# Varying a nanobody against a Cro/CI family regulator

The target is a Cro/CI family transcriptional regulator from Undibacterium.

Target sequence: MENLLDSKIIDKLGGTSAVAKIFDISPPSVSDWKKTGIPKARRMYLELKYPDLFSTTQPSDNCSLSPVVQ

Starting nanobody, numbered sequentially along the chain: DVQLVESGGGLVQAGGSLRLSCAASGFTFDDYFDYWGRQAPGKGREWVSGIDAEGGRTAYASSVKGRFTISRDNAKNTLYLQMNNLKPEDTALYYCVKMQISTSDGFYYSDARDYWGQGTQVTVSS

A model of the two together, with the target as the first chain:
């Protein structure tokens, strides 16, 4: 449950391959993020670049870059 | 090669201010996301503030928003963090990171490269 929001964010960006292209990394690494959560620095970059995907939540809460919905 | 050196830390009373600097050298023409993180004693690393490569967009952790300001001087290759109204909970080792985003082509299934400074200690007394 901890990564449900991040998994949806990845899907909204176009899925594992699209996100992997954004960061120039392998698609399996992004697939792992659906389970573990997007690394905090990468998530903050996405929030800056694609704010429409995060319009219902703050870029960060009182624990850095953790999703608001856990 | 690539080098990041932080400075400007120190001991300060609560309510005080500090300005941290991160001097960067050896970086290529790639896209980077620059950010400050911190690590308090006995705690995990916390993301604090970031700025995109174009310098137009900034983000802050909720715990520091309104008190900290990130900026960058591209001519000096230097990242800054102005910290105002410091609190004891801001005590930590502060470090800068340049996170490589992409090179310009499509899929590059190589390692994404993050470059880290060693950090500068900030201690806020009550």
């Amino acid at each position: 449950m901890e990564n449900l929001l991040d998994s949806k964010i990845i899907d909204k960006l176009g899925g594992t391959s699209a996100v992997a292209k954004i960061f120039d990394i392998s698609p399996p690494s992004v697939s792992d993020w659906k389970k573990t959560g997007i690394p905090k620095a990468r998530r903050m970059y996405l929030e800056l670049k694609y704010p429409d995907l995060f319009s219902t939540t703050q870029p960060s809460d009182n624990c850095s870059l953790s999703p608001v919905v856990q | 090669d690539v080098q990041l050196v932080e400075s400007g830390g120190g001991l300060v009373q609560a309510g005080g201010s500090l300005r941290l600097s991160c001097a960067a050298s050896g970086f290529t023409f790639d896209d980077y996301f620059d950010y400050w993180g911190r690590q308090a004693p006995g705690k995990g690393r916390e993301w604090v503030s970031g700025i995109d490569a174009e310098g137009g967009r900034t983000a802050y952790a909720s715990s520091v928003k309104g008190r900290f300001t990130i900026s960058r001087d591209n001519a000096k290759n230097t990242l800054y963090l102005q910290m105002n109204n410091l609190k004891p909970e801001d005590t930590a080792l502060y470090y800068c990171v340049k996170m490589q985003i992409s090179t310009s082509d499509g899929f590059y299934y190589s390692d994404a490269r993050d470059y880290w400074g060693q950090g500068t200690q900030v201690t806020v007394s009550s």

All structures and all shifts in binding described here are computational predictions, with no experiment to confirm them.

## Step 1

Swapping I to L at position 101 and D to Q at position 114, both in the nanobody's CDR3, decreased predicted affinity. Neither the starting design nor this variant had a reliable binding pose, so contacts could not explain the difference. The starting design remained the running best.

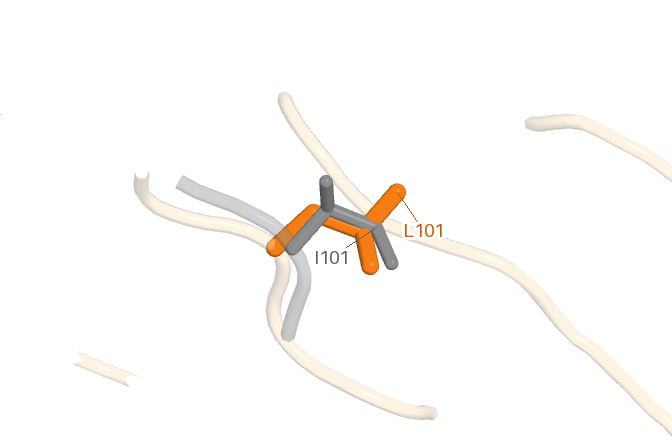
The I to L swap at position 101, with the old binder overlaid on the new pose; close-ups show old side chains in gray, new ones in orange and target residues in blue, though none is near enough to draw here. In every panel, a dashed line is a polar contact in that particular model; some don't hold up in repeat predictions, and the text doesn't count them.

## Step 2

T to K at position 58 in CDR2, with S to W at position 102 and F to L at position 107 in CDR3, was predicted to be damaging. The nanobody's placement was again too uncertain to suggest a reason, and the swaps were dropped.

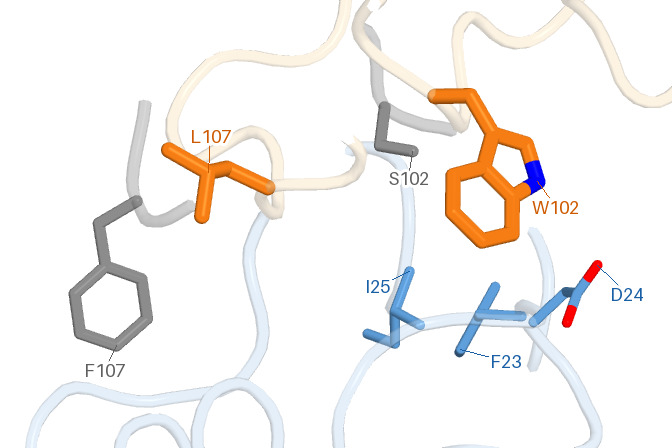
S to W at position 102 and F to L at position 107 near target F23, D24 and I25, with the old binder overlaid on the new pose.

## Step 3

Three CDR3 swaps, Q to K at position 100, S to N at position 102 and Y to S at position 108, increased predicted affinity and became part of the running best. A well-defined pose now emerged. Binder N102 hydrogen-bonded to the backbone of target K21, made a backbone-to-backbone bond with I22 and rested against D24. Binder S108 hydrogen-bonded to target D24, while binder K100 only grazed target F23 and R42.

Small polar side chains plausibly suited this spot, where a target helix gives way to a loop and offers hydrogen-bond partners. No single swap could be credited.

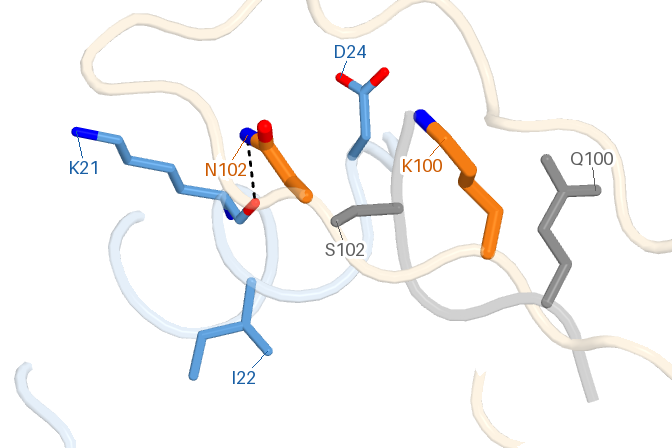
S to N at position 102 and Q to K at position 100, with target K21, I22 and D24.

## Step 4

Predicted affinity fell with A to L at position 59, F to Y at position 107, S to G at position 108 and D to Y at position 114. In the running best, A59 in CDR2 lay against target L48. In CDR3, F107 leaned on target K21, S108 bonded to target D24, and D114 formed a salt bridge with target R42. The discarded variant had no dependable pose, perhaps because it removed both the serine hydroxyl and the aspartate charge.

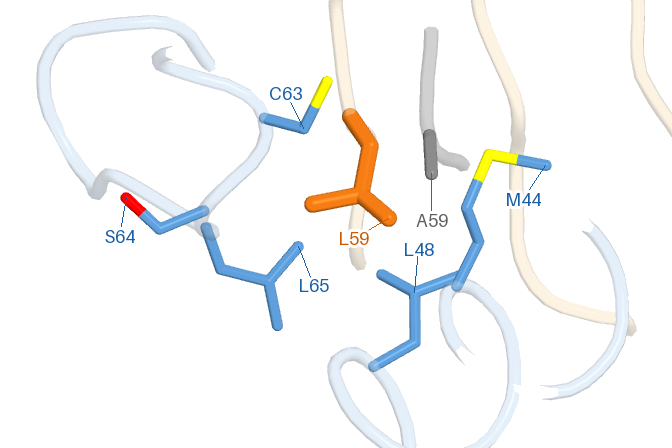
A to L at position 59, with target M44, L48, C63, S64 and L65.

## Step 5

D to M at position 52, I to F at position 101 and D to V at position 111 were together expected to reduce affinity and were not kept. Binder D52 had only brushed target L48, and binder D111 had skimmed target D24 and S26, whereas binder I101 had nestled against target F23 and Y45. The pose became uncertain. A bulkier ring at 101 may have fitted poorly against those aromatics, but it was not tested alone.

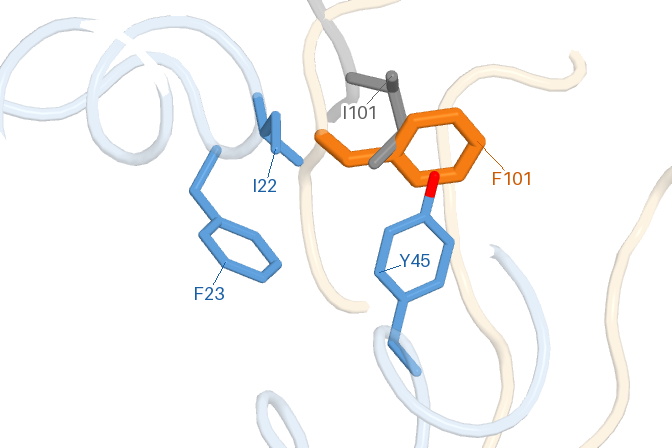
I to F at position 101, with target I22, F23 and Y45.

## Step 6

A single CDR1 swap, F to E at position 33, sharply decreased predicted affinity and was rejected. Binder F33 had covered target M44, Y45 and L48, a hydrophobic patch on one helix face. With glutamate there, no convincing pose remained. Burying a carboxylate against nonpolar groups costs it its water, which probably compounded the loss of the ring.

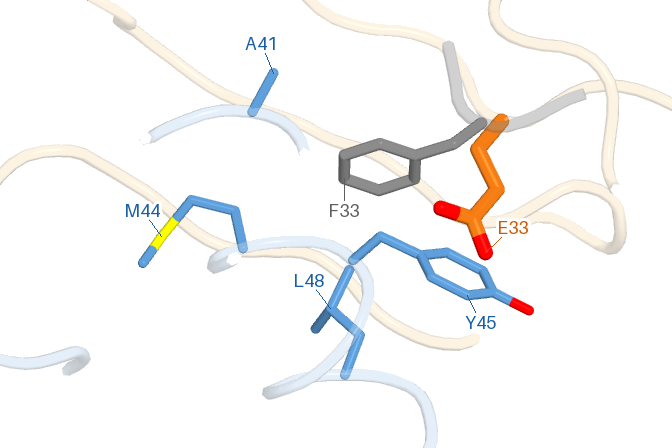
F to E at position 33 near target A41, M44, Y45 and L48, with the variant overlaid on the earlier pose.

## Step 7

D to I at position 52, in CDR2, was predicted to be advantageous and entered the running best. The aspartate had made only glancing contact with target L48, but isoleucine packed against both Y45 and L48. The gain most likely came from replacing a charge with a compact hydrophobic group at the patch that binder F33 also covered.

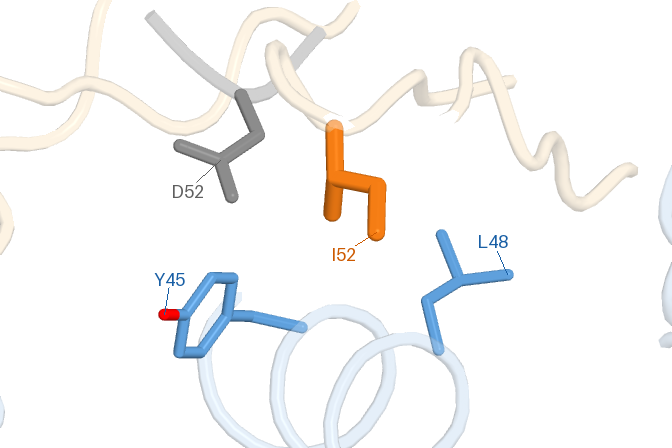
D to I at position 52, with target Y45 and L48.

## Step 8

F to L at position 33, Y to I at position 35, I to F at position 52 and Y to T at position 109 were predicted to be severely damaging. Binder F33 and I52 had shared the hydrophobic patch, binder Y35 in CDR1 had met target A41, and binder Y109 in CDR3 had lain along target I25, S26 and P27. The variant could not be placed reliably and was dropped. Removing three aromatic rings may have sacrificed too much packing.

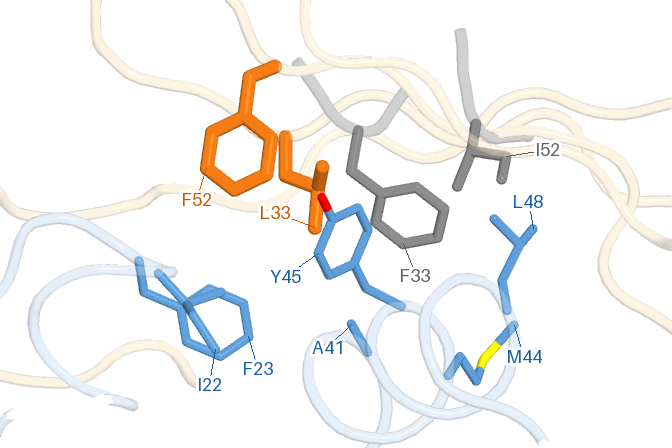
F to L at position 33 and I to F at position 52, with target I22, F23, A41, M44, Y45 and L48.

## Step 9

A large drop in predicted affinity followed Y to P at position 35, F to L at position 107, Y to S at position 109 and S to N at position 110. The binder's three aromatics had contacted target A41, K21 and the I25 to P27 stretch, respectively, and its S110 had shared a backbone hydrogen bond with target D24. No clear pose survived. Lost packing or backbone strain from proline could have been responsible, and the running best stood.

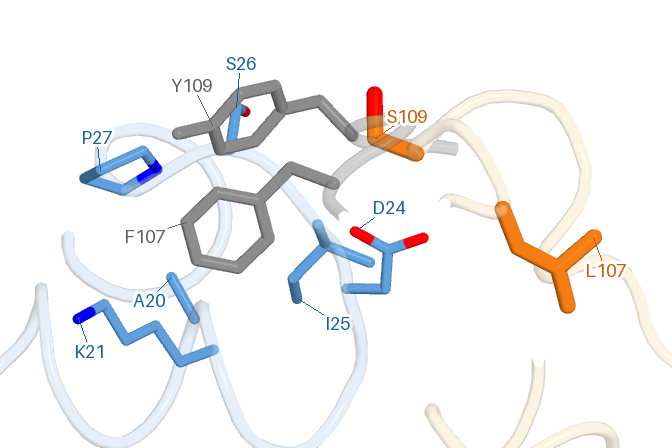
Y to S at position 109 and F to L at position 107, with target A20, K21, D24, I25, S26 and P27.

## Step 10

I to L at position 52, M to F at position 99, N to R at position 102 and S to Y at position 108 lowered predicted affinity. Binder L52 kept the same partners as isoleucine, and F99 in CDR3, like methionine, packed on target F23, A41, R42 and Y45.

Binder R102, however, retained only the backbone bond to target I22, losing the K21 bond and D24 packing. Binder Y108 gave up its hydrogen bonds to target D24 and merely brushed that loop, and binder F33 lost target M44. The thinner hydrogen-bond network was a plausible cause, and the set was discarded.

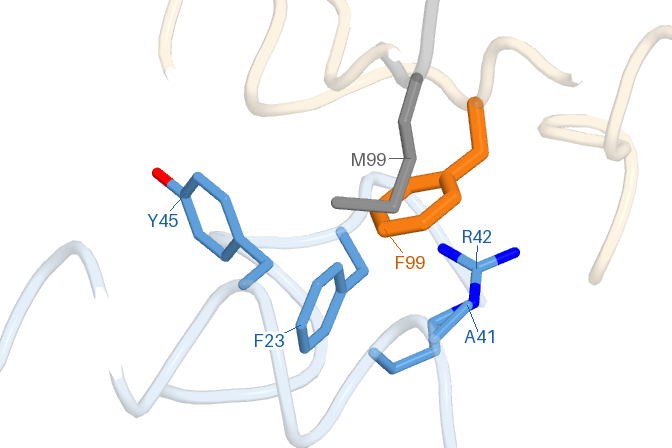
M to F at position 99, with target F23, A41, R42 and Y45.

## Step 11

F to L at position 33, Y to N at position 35, I to V at position 101 and S to G at position 108 were expected to reduce affinity greatly. The first three shrank binder side chains that had packed around target F23, A41, M44, Y45 and L48, and the fourth removed a hydroxyl bonded to target D24. Weakening both regions might explain why the pose became indistinct. None was carried forward.

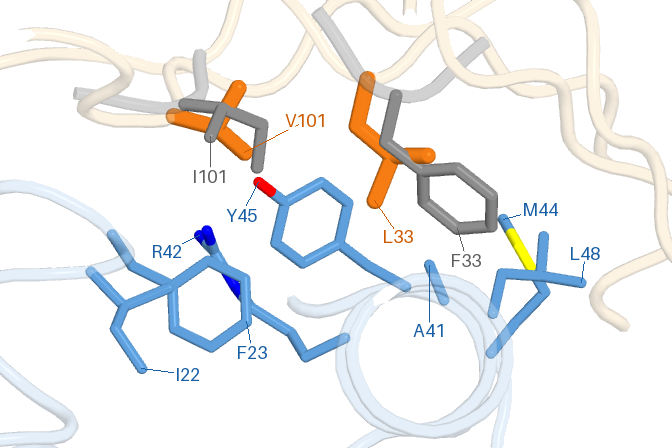
F to L at position 33 and I to V at position 101, with target I22, F23, A41, R42, M44, Y45 and L48.

## Step 12

Predicted affinity decreased steeply with G to S at position 50, E to Q at position 54, K to S at position 100 and I to L at position 101. Binder G50 and K100 had touched the target only lightly. Binder E54, in CDR2, had formed a salt bridge with target K49, and binder I101 had fitted against target F23 and Y45. The rejected variant lacked a trustworthy pose, leaving the lost charge and the altered branching at 101 as possible causes.

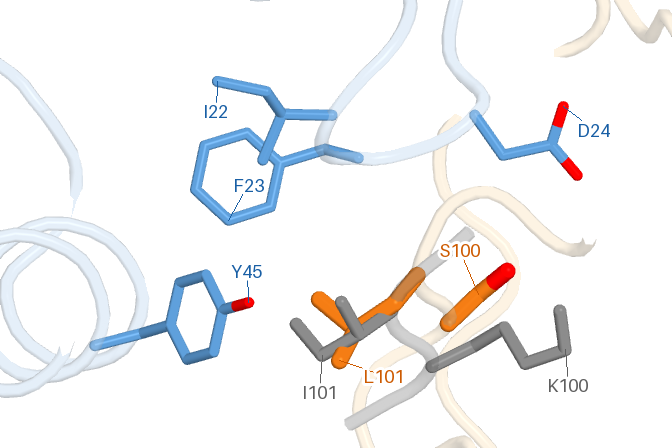
I to L at position 101 and K to S at position 100, with target I22, F23, D24 and Y45.

## Step 13

On its own, F to R at position 33 was predicted to be highly damaging and was dropped. The ring's packing on target M44, Y45 and L48 gave way to an unresolved pose. Since both charges had now fared badly here, the patch appeared to need a nonpolar partner.

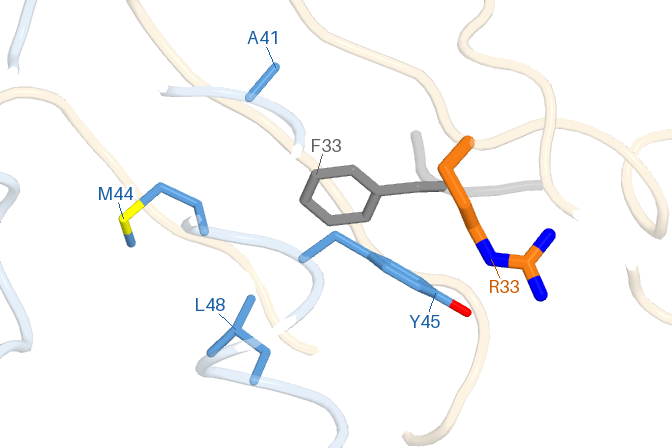
F to R at position 33, with target A41, M44, Y45 and L48.

## Step 14

I to F at position 52 reduced predicted affinity, so isoleucine stayed. The ring still packed on target Y45 and L48 and also reached K49, but binder E54 lost its salt bridge to that lysine. The larger side chain may have crowded the pair apart, suggesting that size mattered here as well as hydrophobicity.

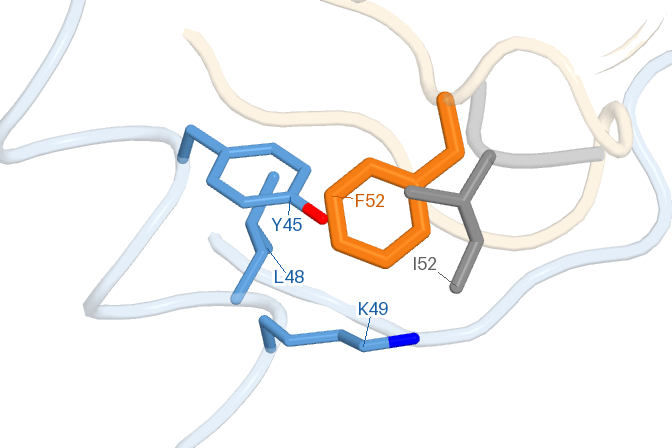
I to F at position 52, with target Y45, L48 and K49.

## Step 15

G to D at position 55 in CDR2 and A to G at position 112 in CDR3 were expected to enhance affinity and joined the running best. Neither old residue had a steady target contact. Binder D55 now lightly touched target K49, and binder G112 grazed target D24 and I25, while binder R57 moved near the similarly charged target K49.

These faint contacts did not clearly explain the gain. Aspartate may have offset the local positive charge, or glycine may have let CDR3 settle closer.

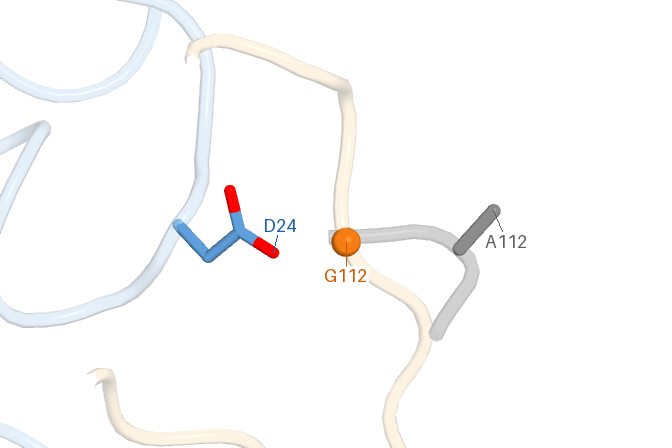
A to G at position 112 near target D24, with the old binder overlaid on the new pose.

## Step 16

T to L at position 58, M to I at position 99, Y to V at position 109 and G to S at position 112 decreased predicted affinity. Binder position 58 still just brushed target L48, and position 109, by now without a steady contact, gained none. Binder S112 added a hydrogen bond and packing with target D24, but binder I99 kept only target A41 and R42, losing F23 and Y45. The shorter reach at 99 may have outweighed the new bond, and the swaps were dropped.

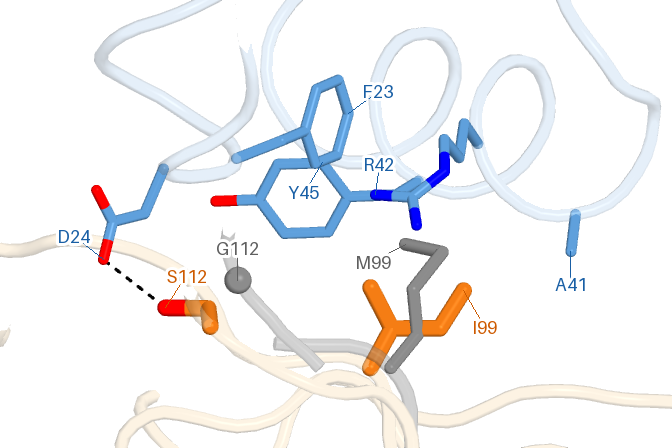
M to I at position 99 and G to S at position 112, with target F23, D24, A41, R42 and Y45.

## Step 17

D to N at position 31, E to D at position 54, G to E at position 106 and D to L at position 111 were predicted to be advantageous and were kept. Binder positions 31 in CDR1 and 106 in CDR3 had no steady contact before or after, and shortening E54 lost its salt bridge to target K49.

Binder L111, unlike the detached aspartate, packed along target D24, I25 and S26. Binder K100 gained a salt bridge to target D24, binder N102 packed on that same residue, and binder F107 reached target A20. Removing a negative charge near target D24 may have let CDR3 close in, although no swap was isolated.

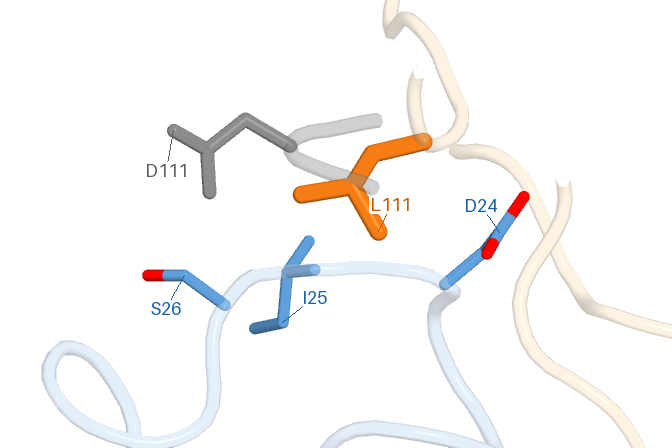
D to L at position 111 near target D24, I25 and S26, with the old binder overlaid on the new pose.

## The resulting design

The step 17 design was the overall best, with a confidently modelled interface and a predicted affinity far above that of the start. It carried the swaps from steps 3, 7, 15 and 17.

Final nanobody: DVQLVESGGGLVQAGGSLRLSCAASGFTFDNYFDYWGRQAPGKGREWVSGIIADDGRTAYASSVKGRFTISRDNAKNTLYLQMNNLKPEDTALYYCVKMKINTSDEFSYSLGRDYWGQGTQVTVSS

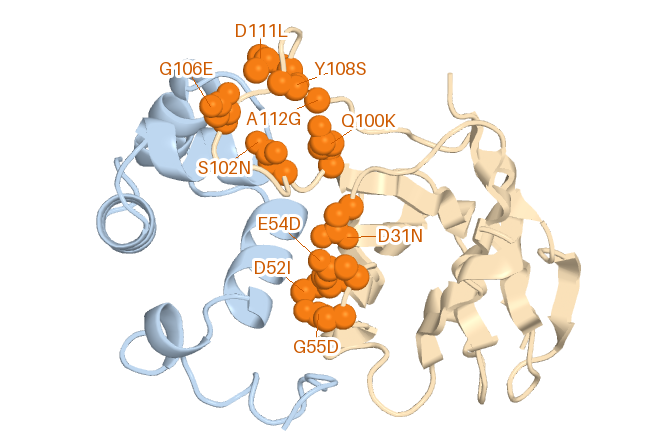
The final complex, with the target in pale blue, the binder in pale orange and side chains that differ from the start as orange spheres.

## What the predictions favor

The predictions favor nonpolar cover for target F23, A41, M44, Y45 and L48. The best-supported choices were phenylalanine at binder position 33 and a compact hydrophobic isoleucine at 52, both tested by single swaps. Binder M99 and I101 reached target F23 and Y45, with Y35, framework W47 and A59 extending the packing.

Around target K21 to P27, the models favor a CDR3 that combines hydrogen bonds with packing. Small polar N102 and S108 supplied bonds, as did the backbone of G112, while K100 paired with target D24 and F107 and L111 added nonpolar contact. Acidic binder residues suited the flanking positive charges, with D114 meeting target R42 and D55 ultimately meeting target K49. These preferences were less certain, resting on grouped swaps and modelled contacts.

The predictions argue against either charge at binder position 33 and against aspartate or phenylalanine at 52. More tentatively, they discourage shortening M99, reshaping I101, placing bulky residues at 102 and 108, or removing several contacting aromatics at once.